# Designing a nanobody against ribosome-binding factor A

The target is ribosome-binding factor A, a bacterial protein that helps the small ribosomal subunit mature. The site is mostly helical, with an adjoining loop, and offers tyrosine rings, acidic side chains and exposed backbone groups.

Target sequence: MSDNIKLLRTQSILKEIIPEALSQLNDPLLRGLCVVDVECKRGKYDAFIYLDKMGLSELEQAEILNKLKKVNGYLQSYCREAEGWFRAPKFHFKFDDTLERQNQMDALFDKISKELKKDD

Starting nanobody (VHH): QVQLVESGGGLVQTGDSLRLSCAASGRTDSIKAMGWFRQAPGKERELVAAILWSIGNTYYADFAKGRFTISRDNAKNMLYLRMSSLKPEDTAVYYCAASPSLRGPTDEEKYAYWGQGTQVTVSS

Predicted complex (target, then binder):
């Protein structure tokens, strides 16, 4: 089995487990974060967790990223306990525009659809 | 499958400190979270504090923050609650509880195992 298939499985698991672990934190800023994608690097040594901006300001984003650095140990322990892993990766968080780009595409598709119906 | 026995309750005065203990036995390998709950006369049972058993992350009700400390000793299967600056409104039966789930450590319905409770009475 190729290393890429193992990485894809790990990324899929983390997309489910990381939001679960975040939802159980005491800090409300961290509980509501939306994970949009996960990318593993150097095998299972590093995982990049991409978060939706959700209308957060640049200041709020920076504050959240600093808080997330402080909970890496918790997230690693949660993943090991939930999945039975011997080792959990170090997590690196970034904010991403993917959901906003998808919303813009959906709005364009809706406009095109309405114009087609109008010709009917 | 899991038995829980609380101890350390009693009658104390306002401002005193008290330490509750809970001994877990049986199928303790199934425990993912433990908590302390309390029930005052005429009130519904409420969370005091919880801990994820292996991970160690803790959760406190607002009234407990700054006054109560939950802790555990995994090797001895003991759960503790140190209560300080006690007030008459802390008078209640205190219950030790255990959950087989990592999810919802503050949710009473997730707790499958319960102790008999220990009375704490705080006089003025």
């Amino acid at each position: 089995m190729s290393d890429n298939i193992k990485l894809l499985r790990t990324q899929s698991i983390l997309k489910e487990i990381i939001p679960e672990a975040l939802s159980q934190l005491n800090d409300p800023l961290l509980r509501g974060l939306c994970v949009v994608d996960v990318e593993c690097k150097r095998g299972k040594y590093d995982a990049f967790i991409y978060l939706d901006k959700m209308g957060l300001s640049e200041l709020e984003q920076a504050e959240i990223l600093n808080k997330l650095k402080k909970v890496n140990g918790y997230l690693q322990s949660y993943c090991r306990e939930a999945e039975g892993w011997f080792r959990a990766p170090k997590f690196h968080f970034k904010f991403d525009d993917t959901l906003e780009r998808q919303n813009q595409m959906d709005a364009l598709f809706d406009k095109i659809s309405k114009e087609l119906k109008k010709d009917d | 499958q899991v038995q829980l026995v609380e101890s350390g309750g009693g009658l104390v005065q306002t401002g005193d400190s008290l330490r509750l203990s809970c001994a877990a036995s049986g199928r303790t390998d199934s425990i993912k979270a433990m908590g302390w709950f309390r029930q005052a006369p005429g009130k519904e049972r409420e969370l005091v504090a919880a801990i994820l058993w292996s991970i160690g992350n803790t959760y406190y009700a607002d009234f407990a923050k700054g006054r109560f400390t939950i802790s555990r000793d995994n090797a001895k299967n003991m759960l503790y609650l140190r209560m300080s600056s006690l007030k008459p409104e802390d008078t209640a039966v205190y219950y030790c509880a255990a959950s087989p789930s990592l999810r919802g450590p503050t949710d009473e319905e997730k707790y499958a195992y319960w102790g008999q409770g220990t009375q704490v009475t705080v006089s003025s």

Residues are numbered sequentially along each chain, without an antibody numbering scheme. All structures and binding effects here are predicted by computation, and none is measured.

The starting binder uses all three complementarity-determining regions (CDRs). In CDR1, Lys32 forms a salt bridge with target Glu81. In CDR2, Ile55 lies against target Tyr74, Ser77 and Tyr78, and Asn57 against Tyr74. The backbone of binder Thr58 hydrogen-bonds to target Asn26, while binder Tyr59 bonds to the backbone of target Gln24.

In CDR3, Leu102 rests on target Tyr78, Glu81 and Ala82. Both it and Gly104 make backbone hydrogen bonds to target Gln24, and Arg103 between them pairs with target Glu20. Each candidate is built on and compared with the current lead, initially this design.

## Candidate 1: L52A and R103K

With L52A in CDR2 and R103K in CDR3, computed binding goes down sharply. Binder Leu52 only grazes target Tyr74, while Arg103 packs against target Glu20 and forms a salt bridge with it. Alanine removes hydrophobic bulk, and lysine keeps the charge but loses arginine's broad guanidinium group. The variant cannot be placed reliably on the target, and the two effects cannot be separated.

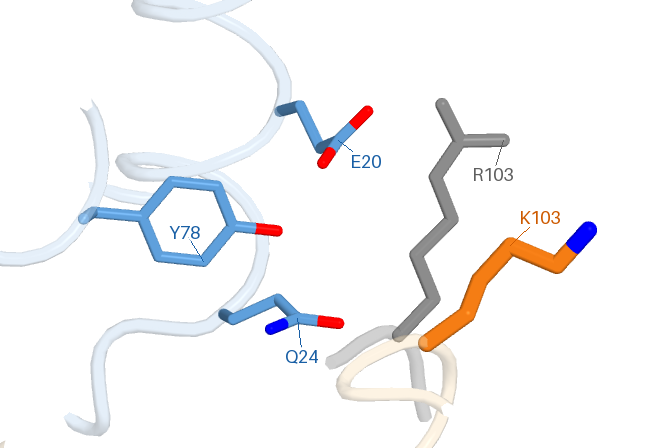
R103K is laid onto the lead's pose near target Glu20, Gln24 and Tyr78, with the old side chain gray, the new one orange and target residues blue. In every panel, a dashed line is a polar contact in that particular model; some don't hold up in repeat predictions, and the text doesn't count them.

## Candidate 2: L52M

The L52M variant is expected to be a much weaker binder. The marginal contact of binder Leu52 with target Tyr74 does not explain this, and methionine yields no dependable complex to inspect. Branched leucine may support the shape of CDR2 better than a flexible chain does.

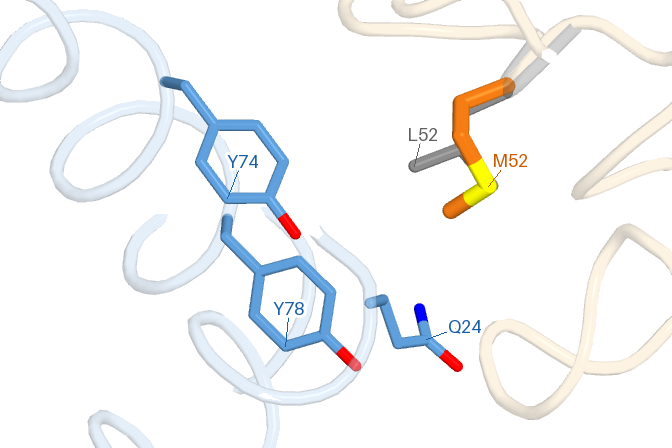
L52M is overlaid on the lead's pose beside target Gln24, Tyr74 and Tyr78.

## Candidate 3: R103N

R103N, in CDR3, is predicted to weaken binding greatly. Short, neutral asparagine cannot reproduce arginine's salt bridge with target Glu20. That loss may matter in this particular design, or asparagine may disturb the loop; the modelled complex is too uncertain to decide.

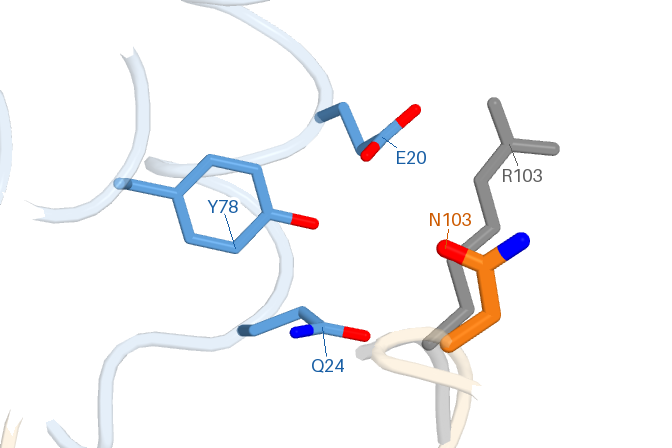
R103N is superimposed on the lead's pose with target Glu20, Gln24 and Tyr78.

## Candidate 4: S54K

With S54K in CDR2, computed binding goes up. Serine scarcely reaches target Glu81, whereas the longer lysine packs against it, and neighbouring binder Ile55 gains contact with Glu81 too. A positive charge plausibly suits this acidic spot, although no new salt bridge appears. This candidate becomes the current lead.

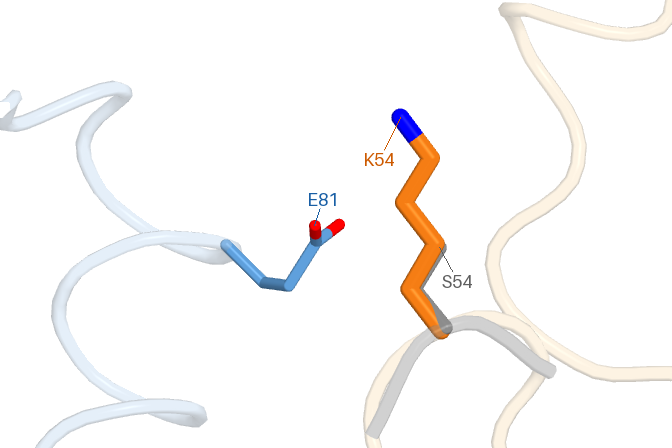
S54K is shown beside target Glu81.

## Candidate 5: Y59L and P105E

Combining Y59L in CDR2 with P105E in CDR3 gives a design that is far inferior by the score. Leucine lacks the hydroxyl with which binder Tyr59 can bond to the backbone of target Gln24. Glutamate adds a charge where binder Pro105 only brushes that same glutamine. Either could be costly, and no trustworthy structure emerges to distinguish them.

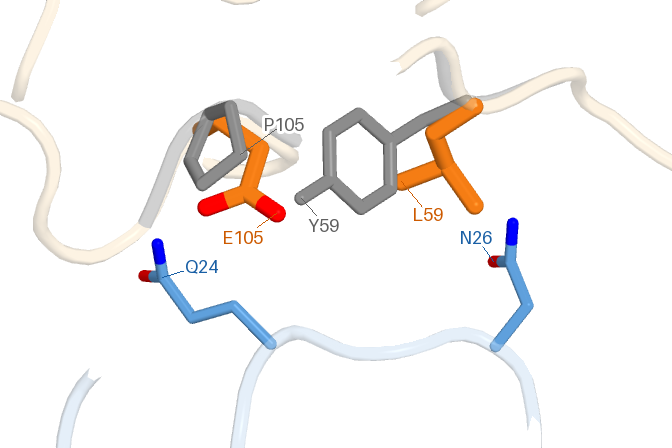
Y59L and P105E are laid onto the lead's pose near target Gln24 and Asn26.

## Candidate 6: I55V

Computed binding goes down steeply with I55V in CDR2. In the current lead, isoleucine nestles against target Tyr74, Ser77, Tyr78 and Glu81. Valine is only one carbon smaller, but it may underfill this patch. That is an inference, since the variant's own contacts are unresolved.

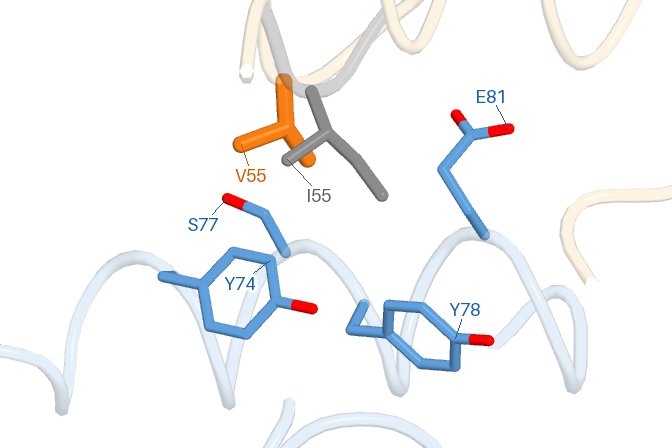
I55V is overlaid on the lead's pose against target Tyr74, Ser77, Tyr78 and Glu81.

## Candidate 7: I55F

I55F is predicted to weaken binding severely. An aromatic ring can pack well with tyrosines, but phenylalanine is larger and flatter than isoleucine and may not fit beside target Tyr74 and Tyr78. The prediction settles on no clear binding arrangement.

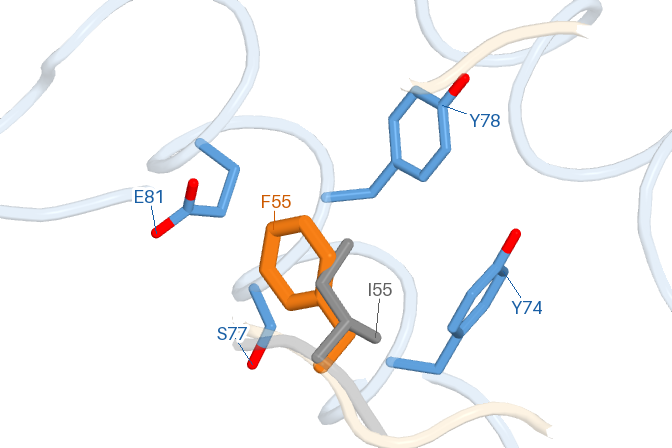
I55F is set on the lead's pose among target Tyr74, Ser77, Tyr78 and Glu81.

## Candidate 8: K32F

The CDR1 mutation K32F makes the design far inferior by the score. Phenylalanine cannot replace lysine's salt bridge with target Glu81, and a nonpolar ring is a poor partner for a carboxylate. Losing the charge pair is a likely cause, though the variant's position on the target is uncertain.

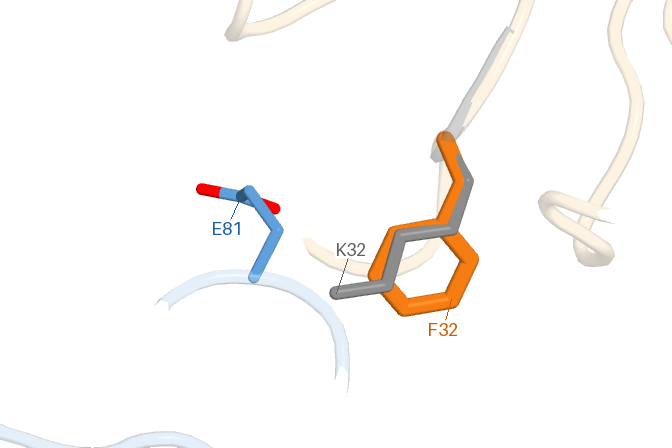
K32F is superimposed on the lead's pose next to target Glu81.

## Candidate 9: I55L and P105V

A nanobody carrying I55L and P105V is expected to be a much weaker binder. Leucine reshapes the side chain facing target Tyr74, Ser77, Tyr78 and Glu81, while valine removes proline's backbone constraint near target Gln24. No convincing complex results, and this pair alone cannot show which mutation is responsible.

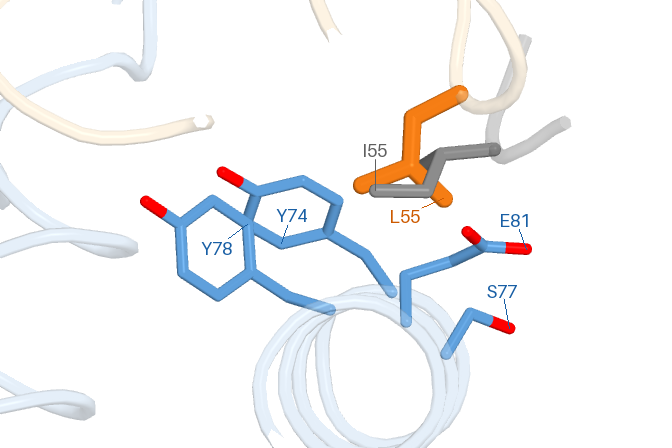
I55L is shown with target Tyr74, Ser77, Tyr78 and Glu81.

## Candidate 10: I55L

With I55L alone, computed binding goes down heavily, so this mutation could account for the previous result without P105V. Leucine matches isoleucine in size but branches one carbon farther from the backbone. Its contacts cannot be assigned, but the valine, phenylalanine and leucine results together suggest that the patch around target Tyr74 and Tyr78 selects for shape as well as hydrophobicity.

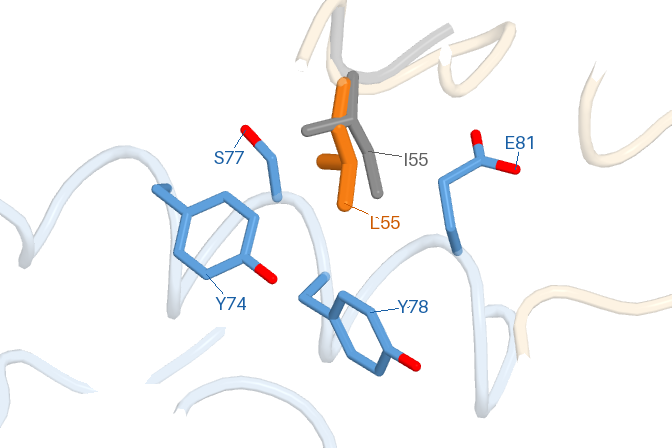
I55L is laid onto the lead's pose by target Tyr74, Ser77, Tyr78 and Glu81.

## Candidate 11: K32Y

K32Y is predicted to weaken binding by a wide margin. Tyrosine's hydroxyl could in principle hydrogen-bond to target Glu81, but it offers no positive charge to replace lysine's. No reliable model shows such a bond forming.

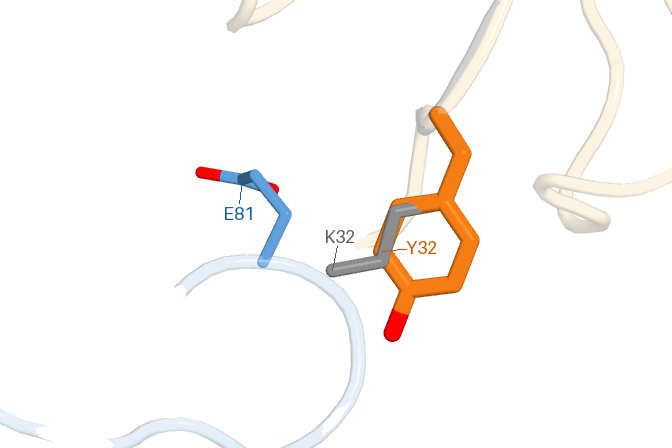
K32Y is overlaid on the lead's pose beside target Glu81.

## Candidate 12: K32N

By the score, K32N is far inferior to the current lead. Small, polar asparagine gives up the salt bridge to target Glu81 and, like the aromatic replacements, leaves the binding mode in doubt. Excess bulk therefore cannot be the common explanation, which points to lysine's charge and reach.

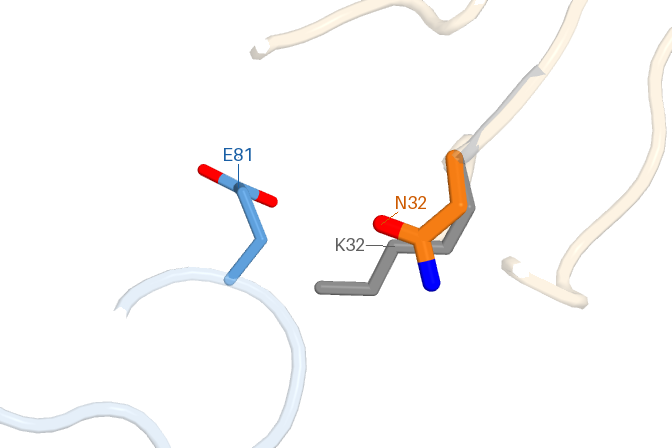
K32N is set on the lead's pose near target Glu81.

## Candidate 13: K32Y and I55S

Together, K32Y and I55S are predicted to weaken binding drastically. Tyrosine removes the charge pair with target Glu81, and serine strips away most of the hydrophobic surface facing target Tyr74 and Tyr78. The complex is poorly defined, and because K32Y is already damaging alone, serine's share is unknown. The S54K design remains the current lead.

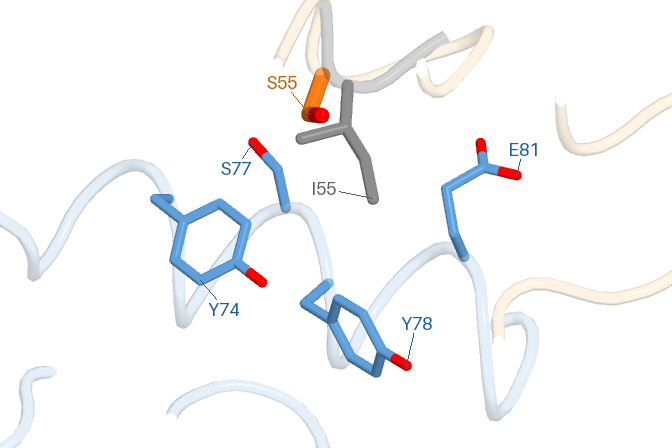
I55S is superimposed on the lead's pose with target Tyr74, Ser77, Tyr78 and Glu81.

## Candidate 14: N57Q and P105S

With N57Q in CDR2 and P105S in CDR3, the nanobody is expected to be a stronger binder. The longer Gln57 keeps asparagine's contact with target Tyr74 and also reaches target Leu25. Where proline hardly met target Gln24, Ser105 makes both backbone and side-chain hydrogen bonds to it. Serine has a hydroxyl and a backbone NH, both of which proline lacks.

The surrounding contacts shift as well. Binder Leu52 now packs against target Tyr74, and framework Tyr60 gains a backbone hydrogen bond to target Asn26. Binder Lys54 loses its packing against target Glu81, and binder Tyr59 and Gly104 lose their bonds to target Gln24. Neither mutation can be credited alone, and both pass into the current lead.

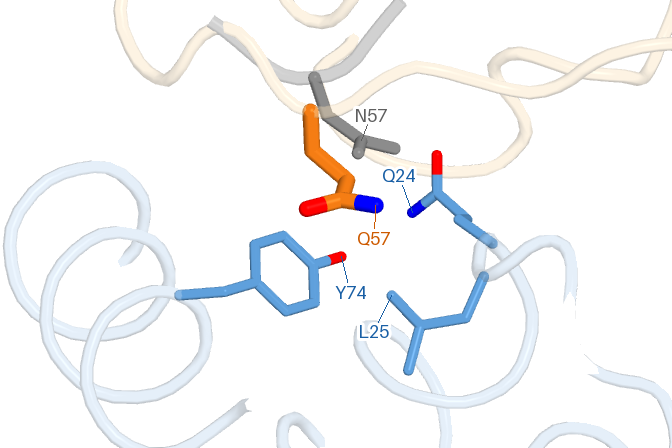
N57Q is shown with target Gln24, Leu25 and Tyr74.

## Candidate 15: R103S

R103S, in CDR3, is superior by the score and is kept. In the design it is built on, arginine packs against target Glu20 without the salt bridge seen at the start. Serine preserves that packing, and neighbouring binder Leu102 gains a backbone hydrogen bond to target Tyr78.

The smaller residue may let the loop settle more favorably. Asparagine is also small and neutral yet fares badly in the starting design, so the difference could lie in the side chain itself or in the mutations acquired since.

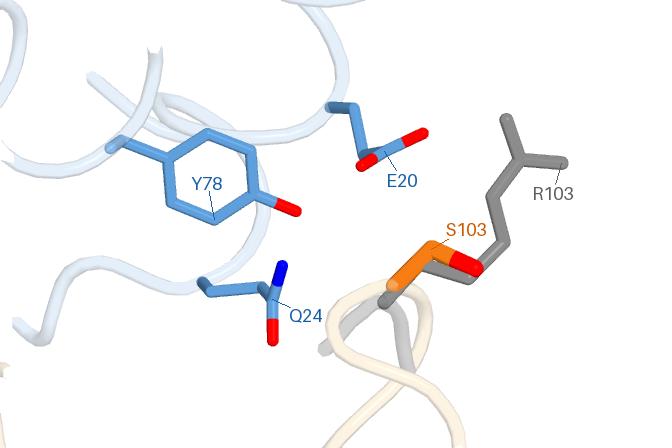
R103S is shown near target Glu20, Gln24 and Tyr78.

## The resulting design

The best design carries S54K, N57Q, R103S and P105S. It is far superior to the starting nanobody by the score, and its interface is predicted with confidence.

Final sequence: QVQLVESGGGLVQTGDSLRLSCAASGRTDSIKAMGWFRQAPGKERELVAAILWKIGQTYYADFAKGRFTISRDNAKNMLYLRMSSLKPEDTAVYYCAASPSLSGSTDEEKYAYWGQGTQVTVSS

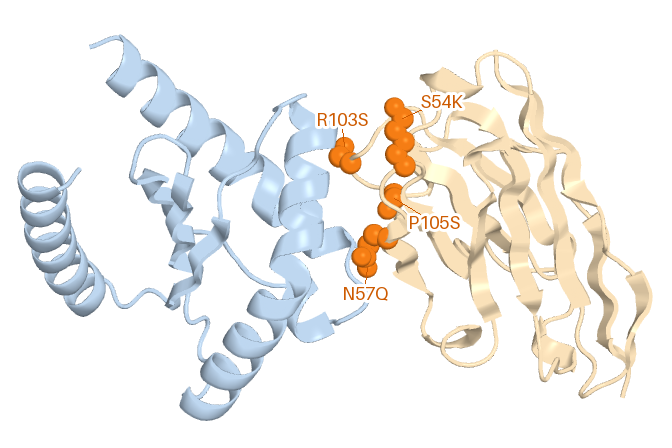
The whole final complex has the target in pale blue and the binder in pale orange, with side chains that differ from the start as orange spheres.

## What this target wants from a binder

The predictions favor hydrophobic packing around target Tyr74 and Tyr78, supplied by binder Leu52, Ile55 and Leu102, alongside a salt bridge from binder Lys32 to target Glu81. Lysine is also favored at binder position 54 when introduced, although its packing does not persist.

Around target Gln24, Leu25 and Asn26, the favored design makes backbone hydrogen bonds through binder Thr58, Tyr60, Leu102 and Ser105, with packing from Gln57 and Tyr59. The longer amide at position 57 and the small hydroxyl side chain at 105 are supported only as a pair. With those in place, serine is preferred to arginine at 103, even opposite the acidic target Glu20.

The predictions argue against neutral replacements for binder Lys32, methionine at 52 and, at least in the starting design, asparagine at 103. They also disfavor reshaping Ile55, where even valine or leucine carries a large computed cost.